Engineer: The target is a bacterial NlpC/P60 domain-containing protein.

Target sequence: MTEISTAADGAPAARVVRLAEAWLGTPYRHQGSRKSVGCDCLGLVRGVWRDLYGEEPERPAPYAVDWVLDRSGERLLEAAGRHLVASECRRPEPGSVVLFRWRNRLPASHCGIVDGGGRLIHAYDGSAVVRSAMPEPWMRRIAGIFQFPEDVR

Starting minibinder sequence: SLSESIIEELKEFAAELKGNENYKKALGMYLHPYFDDDDNLSDEEYEEKIKEMLEAVDEFMKEYLQ

Analyst: All structures and outcomes here are computed predictions, so experiments might show something different.

Engineer: What does p.Tyr34His do, in the binder's second helix?

Analyst: Predicted affinity decreases from that of the starting design, our incumbent. Binder Tyr34 rests against target Pro137 and Trp138, whereas the histidine design has no reliably placed complex. A smaller, more polar ring probably suits this hydrophobic patch less well.

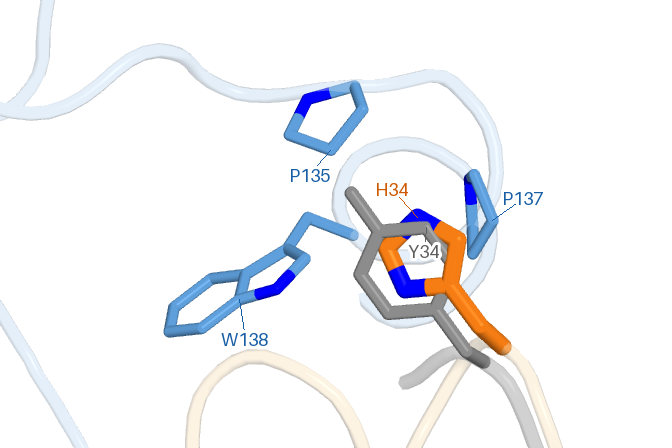
Binder edit p.Tyr34His, with the old side chain in gray, the new one in orange, and target Pro135, Pro137 and Trp138 in blue. Here and below, any dashes link polar atoms that lie close in one sampled model; some don't hold up in repeat predictions, and the text doesn't count them.

Engineer: And p.Asp37Glu, in the loop after that helix?

Analyst: It is inferior by the score. Binder Asp37 lies against target Arg103 and forms a salt bridge with it. Glutamate keeps the charge, yet the binding arrangement becomes uncertain, so its extra methylene may put the carboxylate out of position.

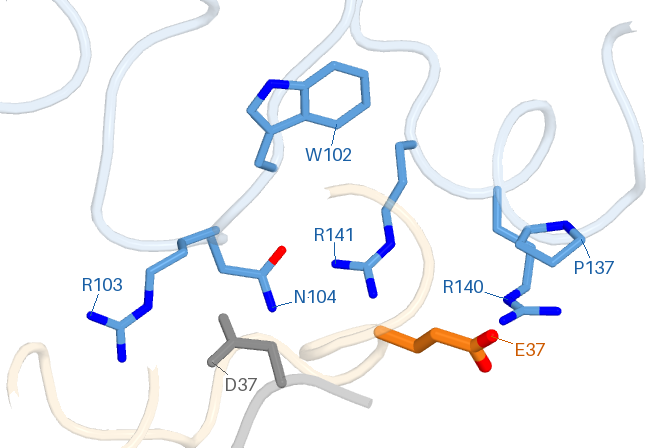
Binder edit p.Asp37Glu, overlaid on the earlier pose, with target Arg103, Arg140 and Arg141 among the residues shown.

Engineer: Back in the second helix, how does p.Tyr34Lys fare?

Analyst: The edit is predicted to be harmful. It replaces the ring that meets target Pro137 and Trp138 with a flexible, charged chain, and no dependable pose emerges. As with histidine, the likely problem is a poorer match to a nonpolar surface.

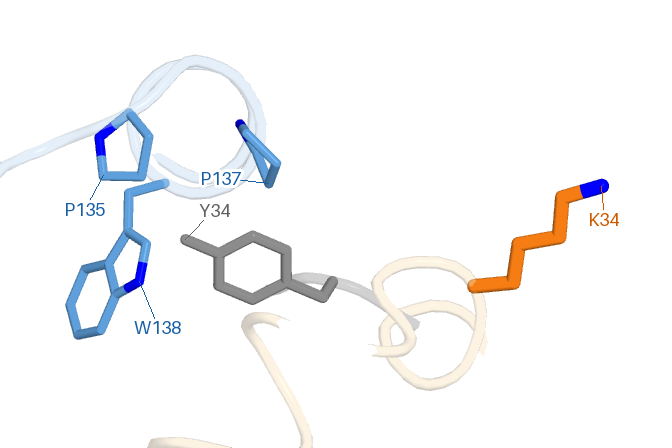
Binder edit p.Tyr34Lys, overlaid on the earlier pose, with target Pro135, Pro137 and Trp138.

Engineer: What about reversing a loop charge with p.Asp37Lys?

Analyst: The modelled interaction gets weaker. Lysine cannot reproduce aspartate's salt bridge to target Arg103, and it may be repelled by the target's nearby arginines. That is an inference, since this design's placement is too uncertain to show new contacts.

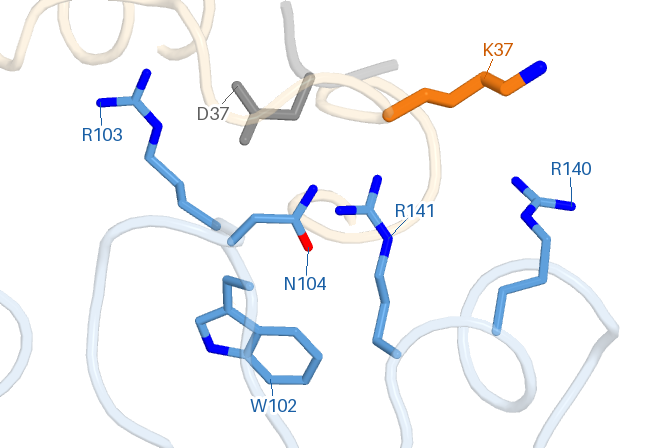
Binder edit p.Asp37Lys, overlaid on the earlier pose, with target residues including Arg103, Arg140 and Arg141.

Engineer: How does p.Pro33Leu compare, in the second helix?

Analyst: Predicted affinity decreases. Binder Pro33 nestles against target Trp102, Pro137 and Trp138, while the leucine design cannot be positioned with confidence. Hydrophobicity alone seems insufficient here: proline's compact ring, or the backbone shape it imposes, may matter.

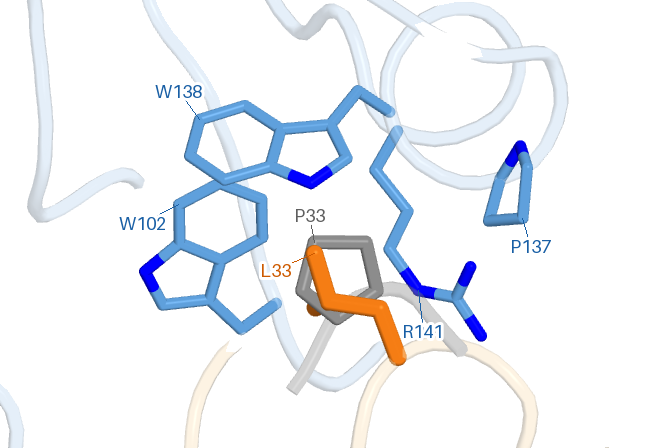
Binder edit p.Pro33Leu with target Trp102, Pro137, Trp138 and Arg141.

Engineer: In the third helix, what comes of p.Tyr46Phe?

Analyst: This design is inferior by the score, so the starting sequence remains the incumbent. Binder Tyr46 leans on target Arg103, and removing just its hydroxyl leaves the complex poorly defined. The hydroxyl may help the ring sit beside a charged group, but no specific hydrogen bond explains the loss.

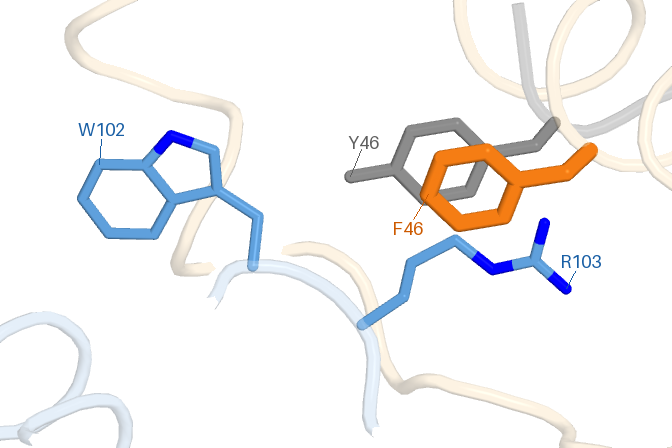
Binder edit p.Tyr46Phe with target Trp102 and Arg103.

Engineer: What happens with p.Glu16Asp, in the first helix?

Analyst: Predicted affinity is about the same, and the incumbent stays. Binder Glu16 only grazes target Val130 and Arg131, and the shorter aspartate makes no consistent contact. There is apparently little to lose by shortening this acid.

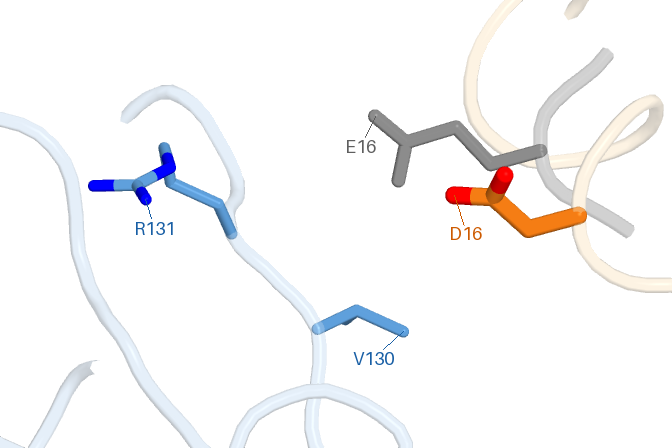
Binder edit p.Glu16Asp with target Val130 and Arg131.

Engineer: And p.Glu16Gln at the same position?

Analyst: The modelled interaction gets stronger, and this design becomes the incumbent. Where glutamate hardly engages, binder Gln16 settles against target Val130 and Arg131 and hydrogen-bonds to the Arg131 backbone. Its amide can donate a hydrogen bond, which a carboxylate cannot, and that plausibly suits this target strand.

Elsewhere, binder Phe13 and Leu17 gain contacts with target Ser132 and Ser127, respectively, while the backbone of binder Phe35 loses its hydrogen bond to target Arg141.

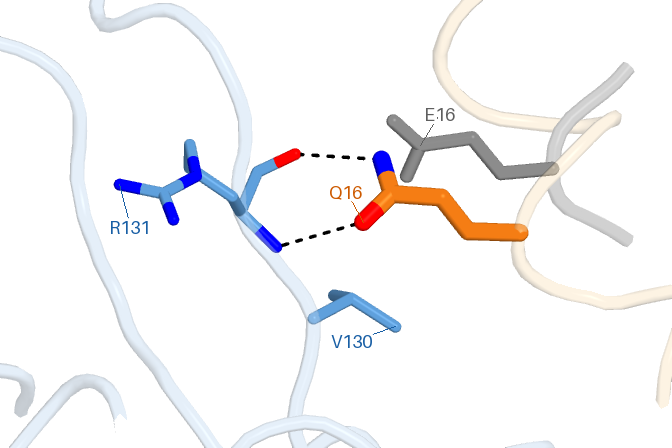
Binder edit p.Glu16Gln with target Val130 and Arg131.

Engineer: With Gln16 carried forward, what does p.Phe13Ile do, one helical turn away?

Analyst: Predicted affinity increases greatly, giving a new incumbent. Binder Ile13 touches target Tyr124 and Ser132, just as phenylalanine does. The visible gain is at binder Glu9, which now meets target Ser132 and Ala133 and hydrogen-bonds to the Ala133 backbone, although binder Asn20 and Ala26 let go of target Gly126. The smaller, branched side chain may let the first helix seat better along the target.

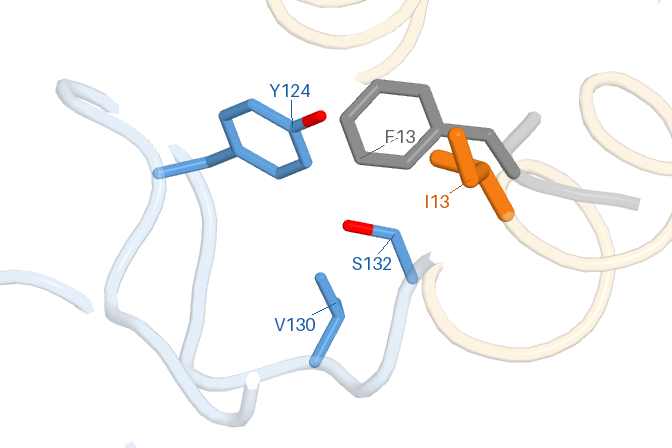
Binder edit p.Phe13Ile with target Tyr124, Val130 and Ser132.

Engineer: How about p.Glu9Val, earlier in that helix?

Analyst: It is predicted to be very harmful, and is dropped. Binder Glu9 forms a salt bridge with target Arg119, besides its contacts with Ser132 and Ala133 and its hydrogen bond to the latter's backbone. Valine merely brushes Ala133. Short and nonpolar, it can supply neither polar interaction, which probably accounts for the large loss.

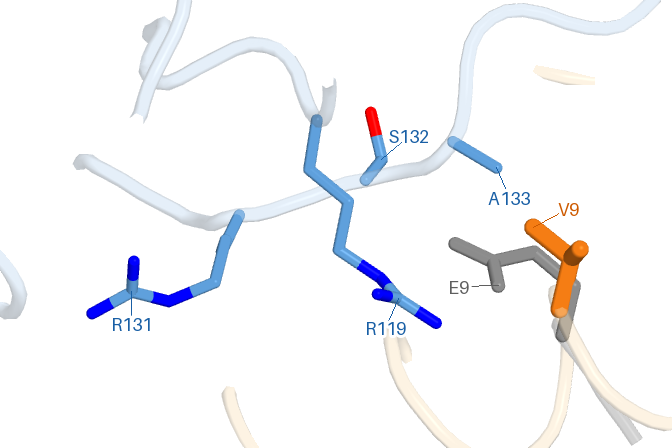
Binder edit p.Glu9Val with target Arg119, Arg131, Ser132 and Ala133.

Engineer: What is the effect of p.Asp36Thr, in the loop after the second helix?

Analyst: The design is superior by the score and takes over as incumbent. Binder Asp36 has a salt bridge to target Arg103 and a hydrogen bond from its backbone to target Arg141, while Thr36 has no lasting target contact, so its own contacts do not explain the gain.

However, binder His32 gains contact with target Trp102, binder Asp37 pairs with target Arg140, and the backbone of binder Leu41 hydrogen-bonds to target Arg103. The loop may rearrange in a way that serves these neighbors.

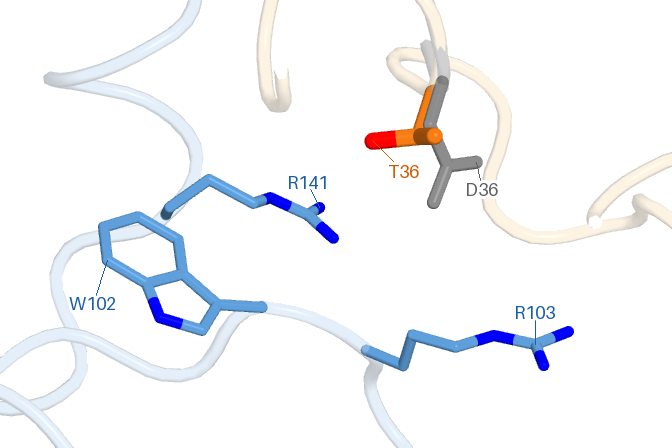
Binder edit p.Asp36Thr with target Trp102, Arg103 and Arg141.

Engineer: On that background, how does p.Ile13Tyr do in the first helix?

Analyst: The modelled interaction gets weaker, so Ile13 stays. Tyrosine keeps the contact with target Ser132 but trades target Tyr124 for Val130. Despite some new contacts elsewhere, binder Glu9 loses its hydrogen bond to target Ala133, and binder Leu17 leaves target Ala128. Together with the phenylalanine comparison, this suggests that an aromatic ring is too bulky for the helix's preferred seating.

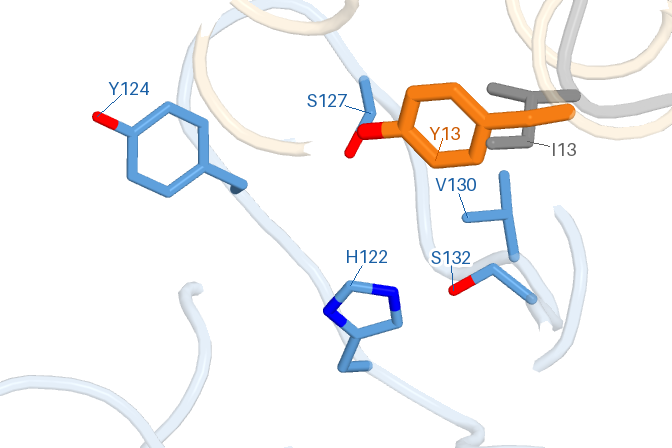
Binder edit p.Ile13Tyr with target His122, Tyr124, Ser127, Val130 and Ser132.

Engineer: What about p.Tyr30Trp, in the second helix?

Analyst: It is predicted to be harmless, with no clear benefit, and is not carried forward. Both rings lie against target Pro135 and Trp138, and both residues hydrogen-bond through their backbone to Trp138. Tryptophan adds a hydrogen bond to the backbone of target Ala133, and binder Asp37 gains a salt bridge to target Arg141, but these extras bring no evident advantage.

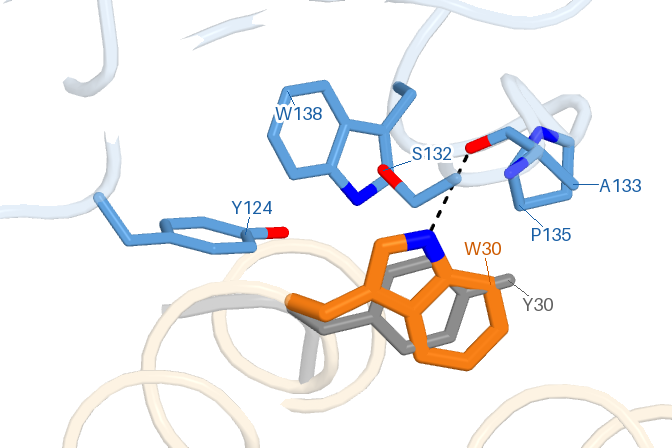
Binder edit p.Tyr30Trp with target Tyr124, Ser132, Ala133, Pro135 and Trp138.

Engineer: In the first helix, what follows from p.Gln16Ser?

Analyst: Predicted affinity decreases sharply, and Gln16 is retained. Serine only skims target Val130, giving up glutamine's close fit against Val130 and Arg131 and its hydrogen bond to the Arg131 backbone. Serine can also donate a hydrogen bond, but it is probably too short to reach.

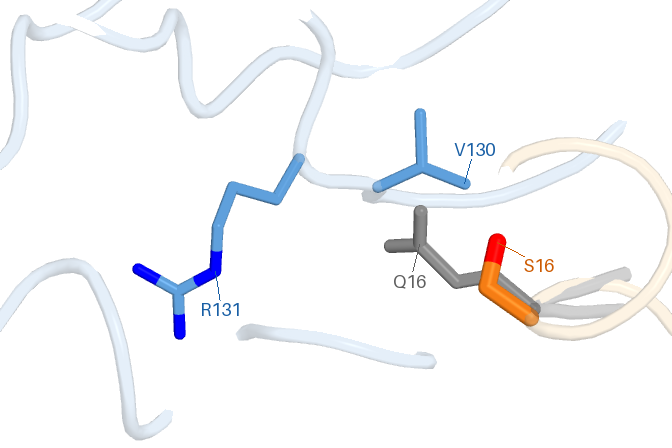
Binder edit p.Gln16Ser with target Val130 and Arg131.

Engineer: And p.Tyr30Leu, in the second helix?

Analyst: By the score, it is far inferior to the incumbent. Binder Leu30 keeps the backbone hydrogen bond to target Trp138, but its side chain meets target Tyr124 in place of Pro135 and Trp138. Since tyrosine and tryptophan perform alike, a broad aromatic face against those two rings appears to be what counts.

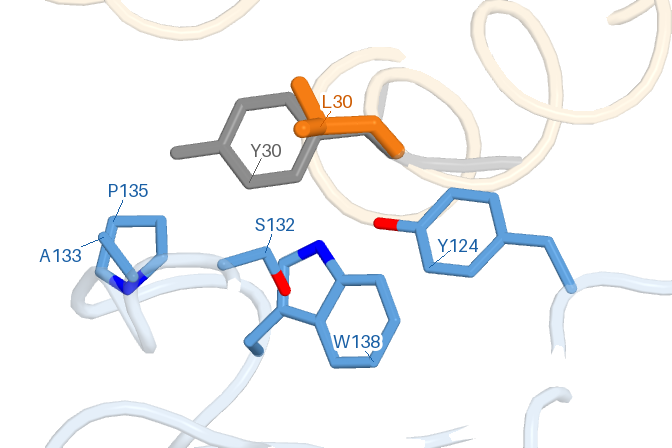
Binder edit p.Tyr30Leu with target Tyr124, Ser132, Ala133, Pro135 and Trp138.

Engineer: One turn along, how does p.Tyr34Ile compare?

Analyst: The modelled interaction is about as strong, and the incumbent keeps Tyr34. That tyrosine now touches target Pro135 and Pro137, while isoleucine reaches only Pro137. Binder Asp37 also picks up contact with Pro137, and binder Asp39 loses a hydrogen bond to target Asn104. Nonpolar contact may be enough at position 34, though the histidine and lysine edits belong to the starting background, which limits the comparison.

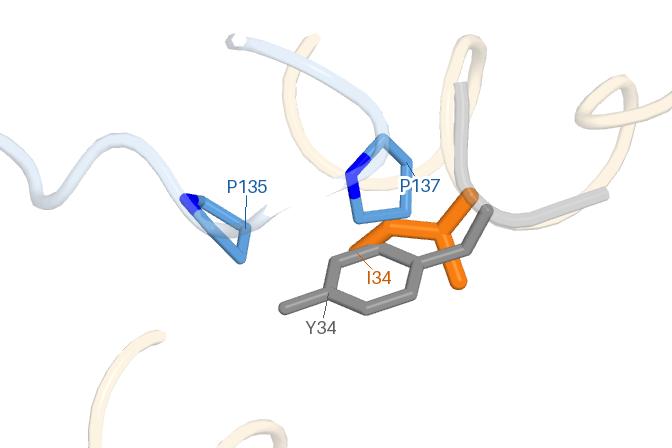
Binder edit p.Tyr34Ile with target Pro135 and Pro137.

Engineer: What does p.Leu41Ala do, in the loop before the third helix?

Analyst: Predicted affinity is essentially unchanged, and the incumbent stands. Binder Leu41 hydrogen-bonds through its backbone to target Arg103, whereas alanine has only marginal contact with target Arg103 and Arg105. Binder Met29 also loses touch with target Asp125. Neither these contacts nor leucine's bulk seems essential.

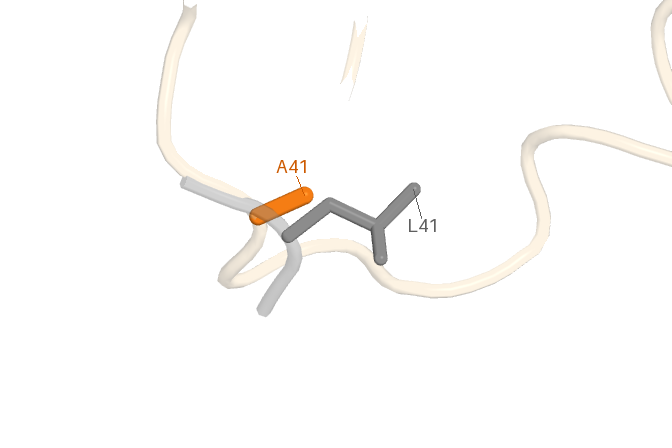
Binder edit p.Leu41Ala, with no target residue near enough to be drawn.

Engineer: Which design is best overall?

Analyst: The one carrying p.Phe13Ile, p.Glu16Gln and p.Asp36Thr. It is far superior to the start by the score, and its interface is predicted with confidence.

Its sequence: SLSESIIEELKEIAAQLKGNENYKKALGMYLHPYFTDDDNLSDEEYEEKIKEMLEAVDEFMKEYLQ

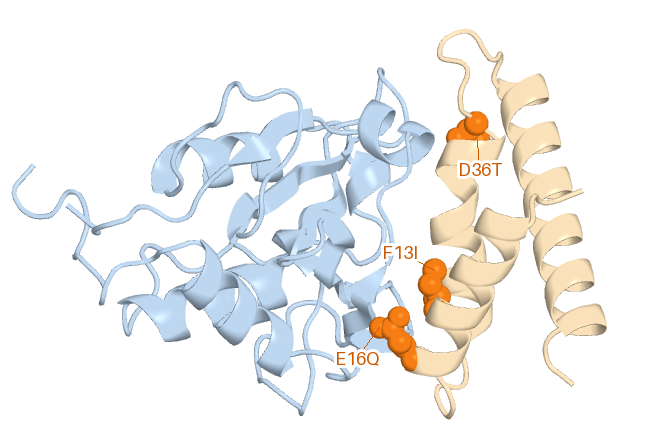
The whole final complex, with the target in pale blue, the binder in pale orange and the side chains that differ from the start as orange spheres.

Engineer: So what does this target want from a binder?

Analyst: Along the binder's first helix, the predictions favor Glu9 for pairing with target Arg119 and bonding to the Ala133 backbone, a compact hydrophobic Ile13 against target Tyr124 and Ser132, and a long, neutral Gln16 that reaches the backbone of target Arg131. They disfavor valine at 9, aromatic rings at 13, and acids or serine at 16.

In the second helix, they favor covering the target's prolines and tryptophans with an aromatic residue at binder position 30, proline at 33, and tyrosine or isoleucine at 34. Leucine at 30 or 33 and histidine or lysine at 34 fare worse where tried.

Toward the target's arginines, they favor keeping binder Asp37 over glutamate or lysine, and Tyr46 over phenylalanine, while position 41 tolerates alanine. More negative charge is not automatically better: at binder position 36, the predictions prefer threonine even to an aspartate that forms a salt bridge.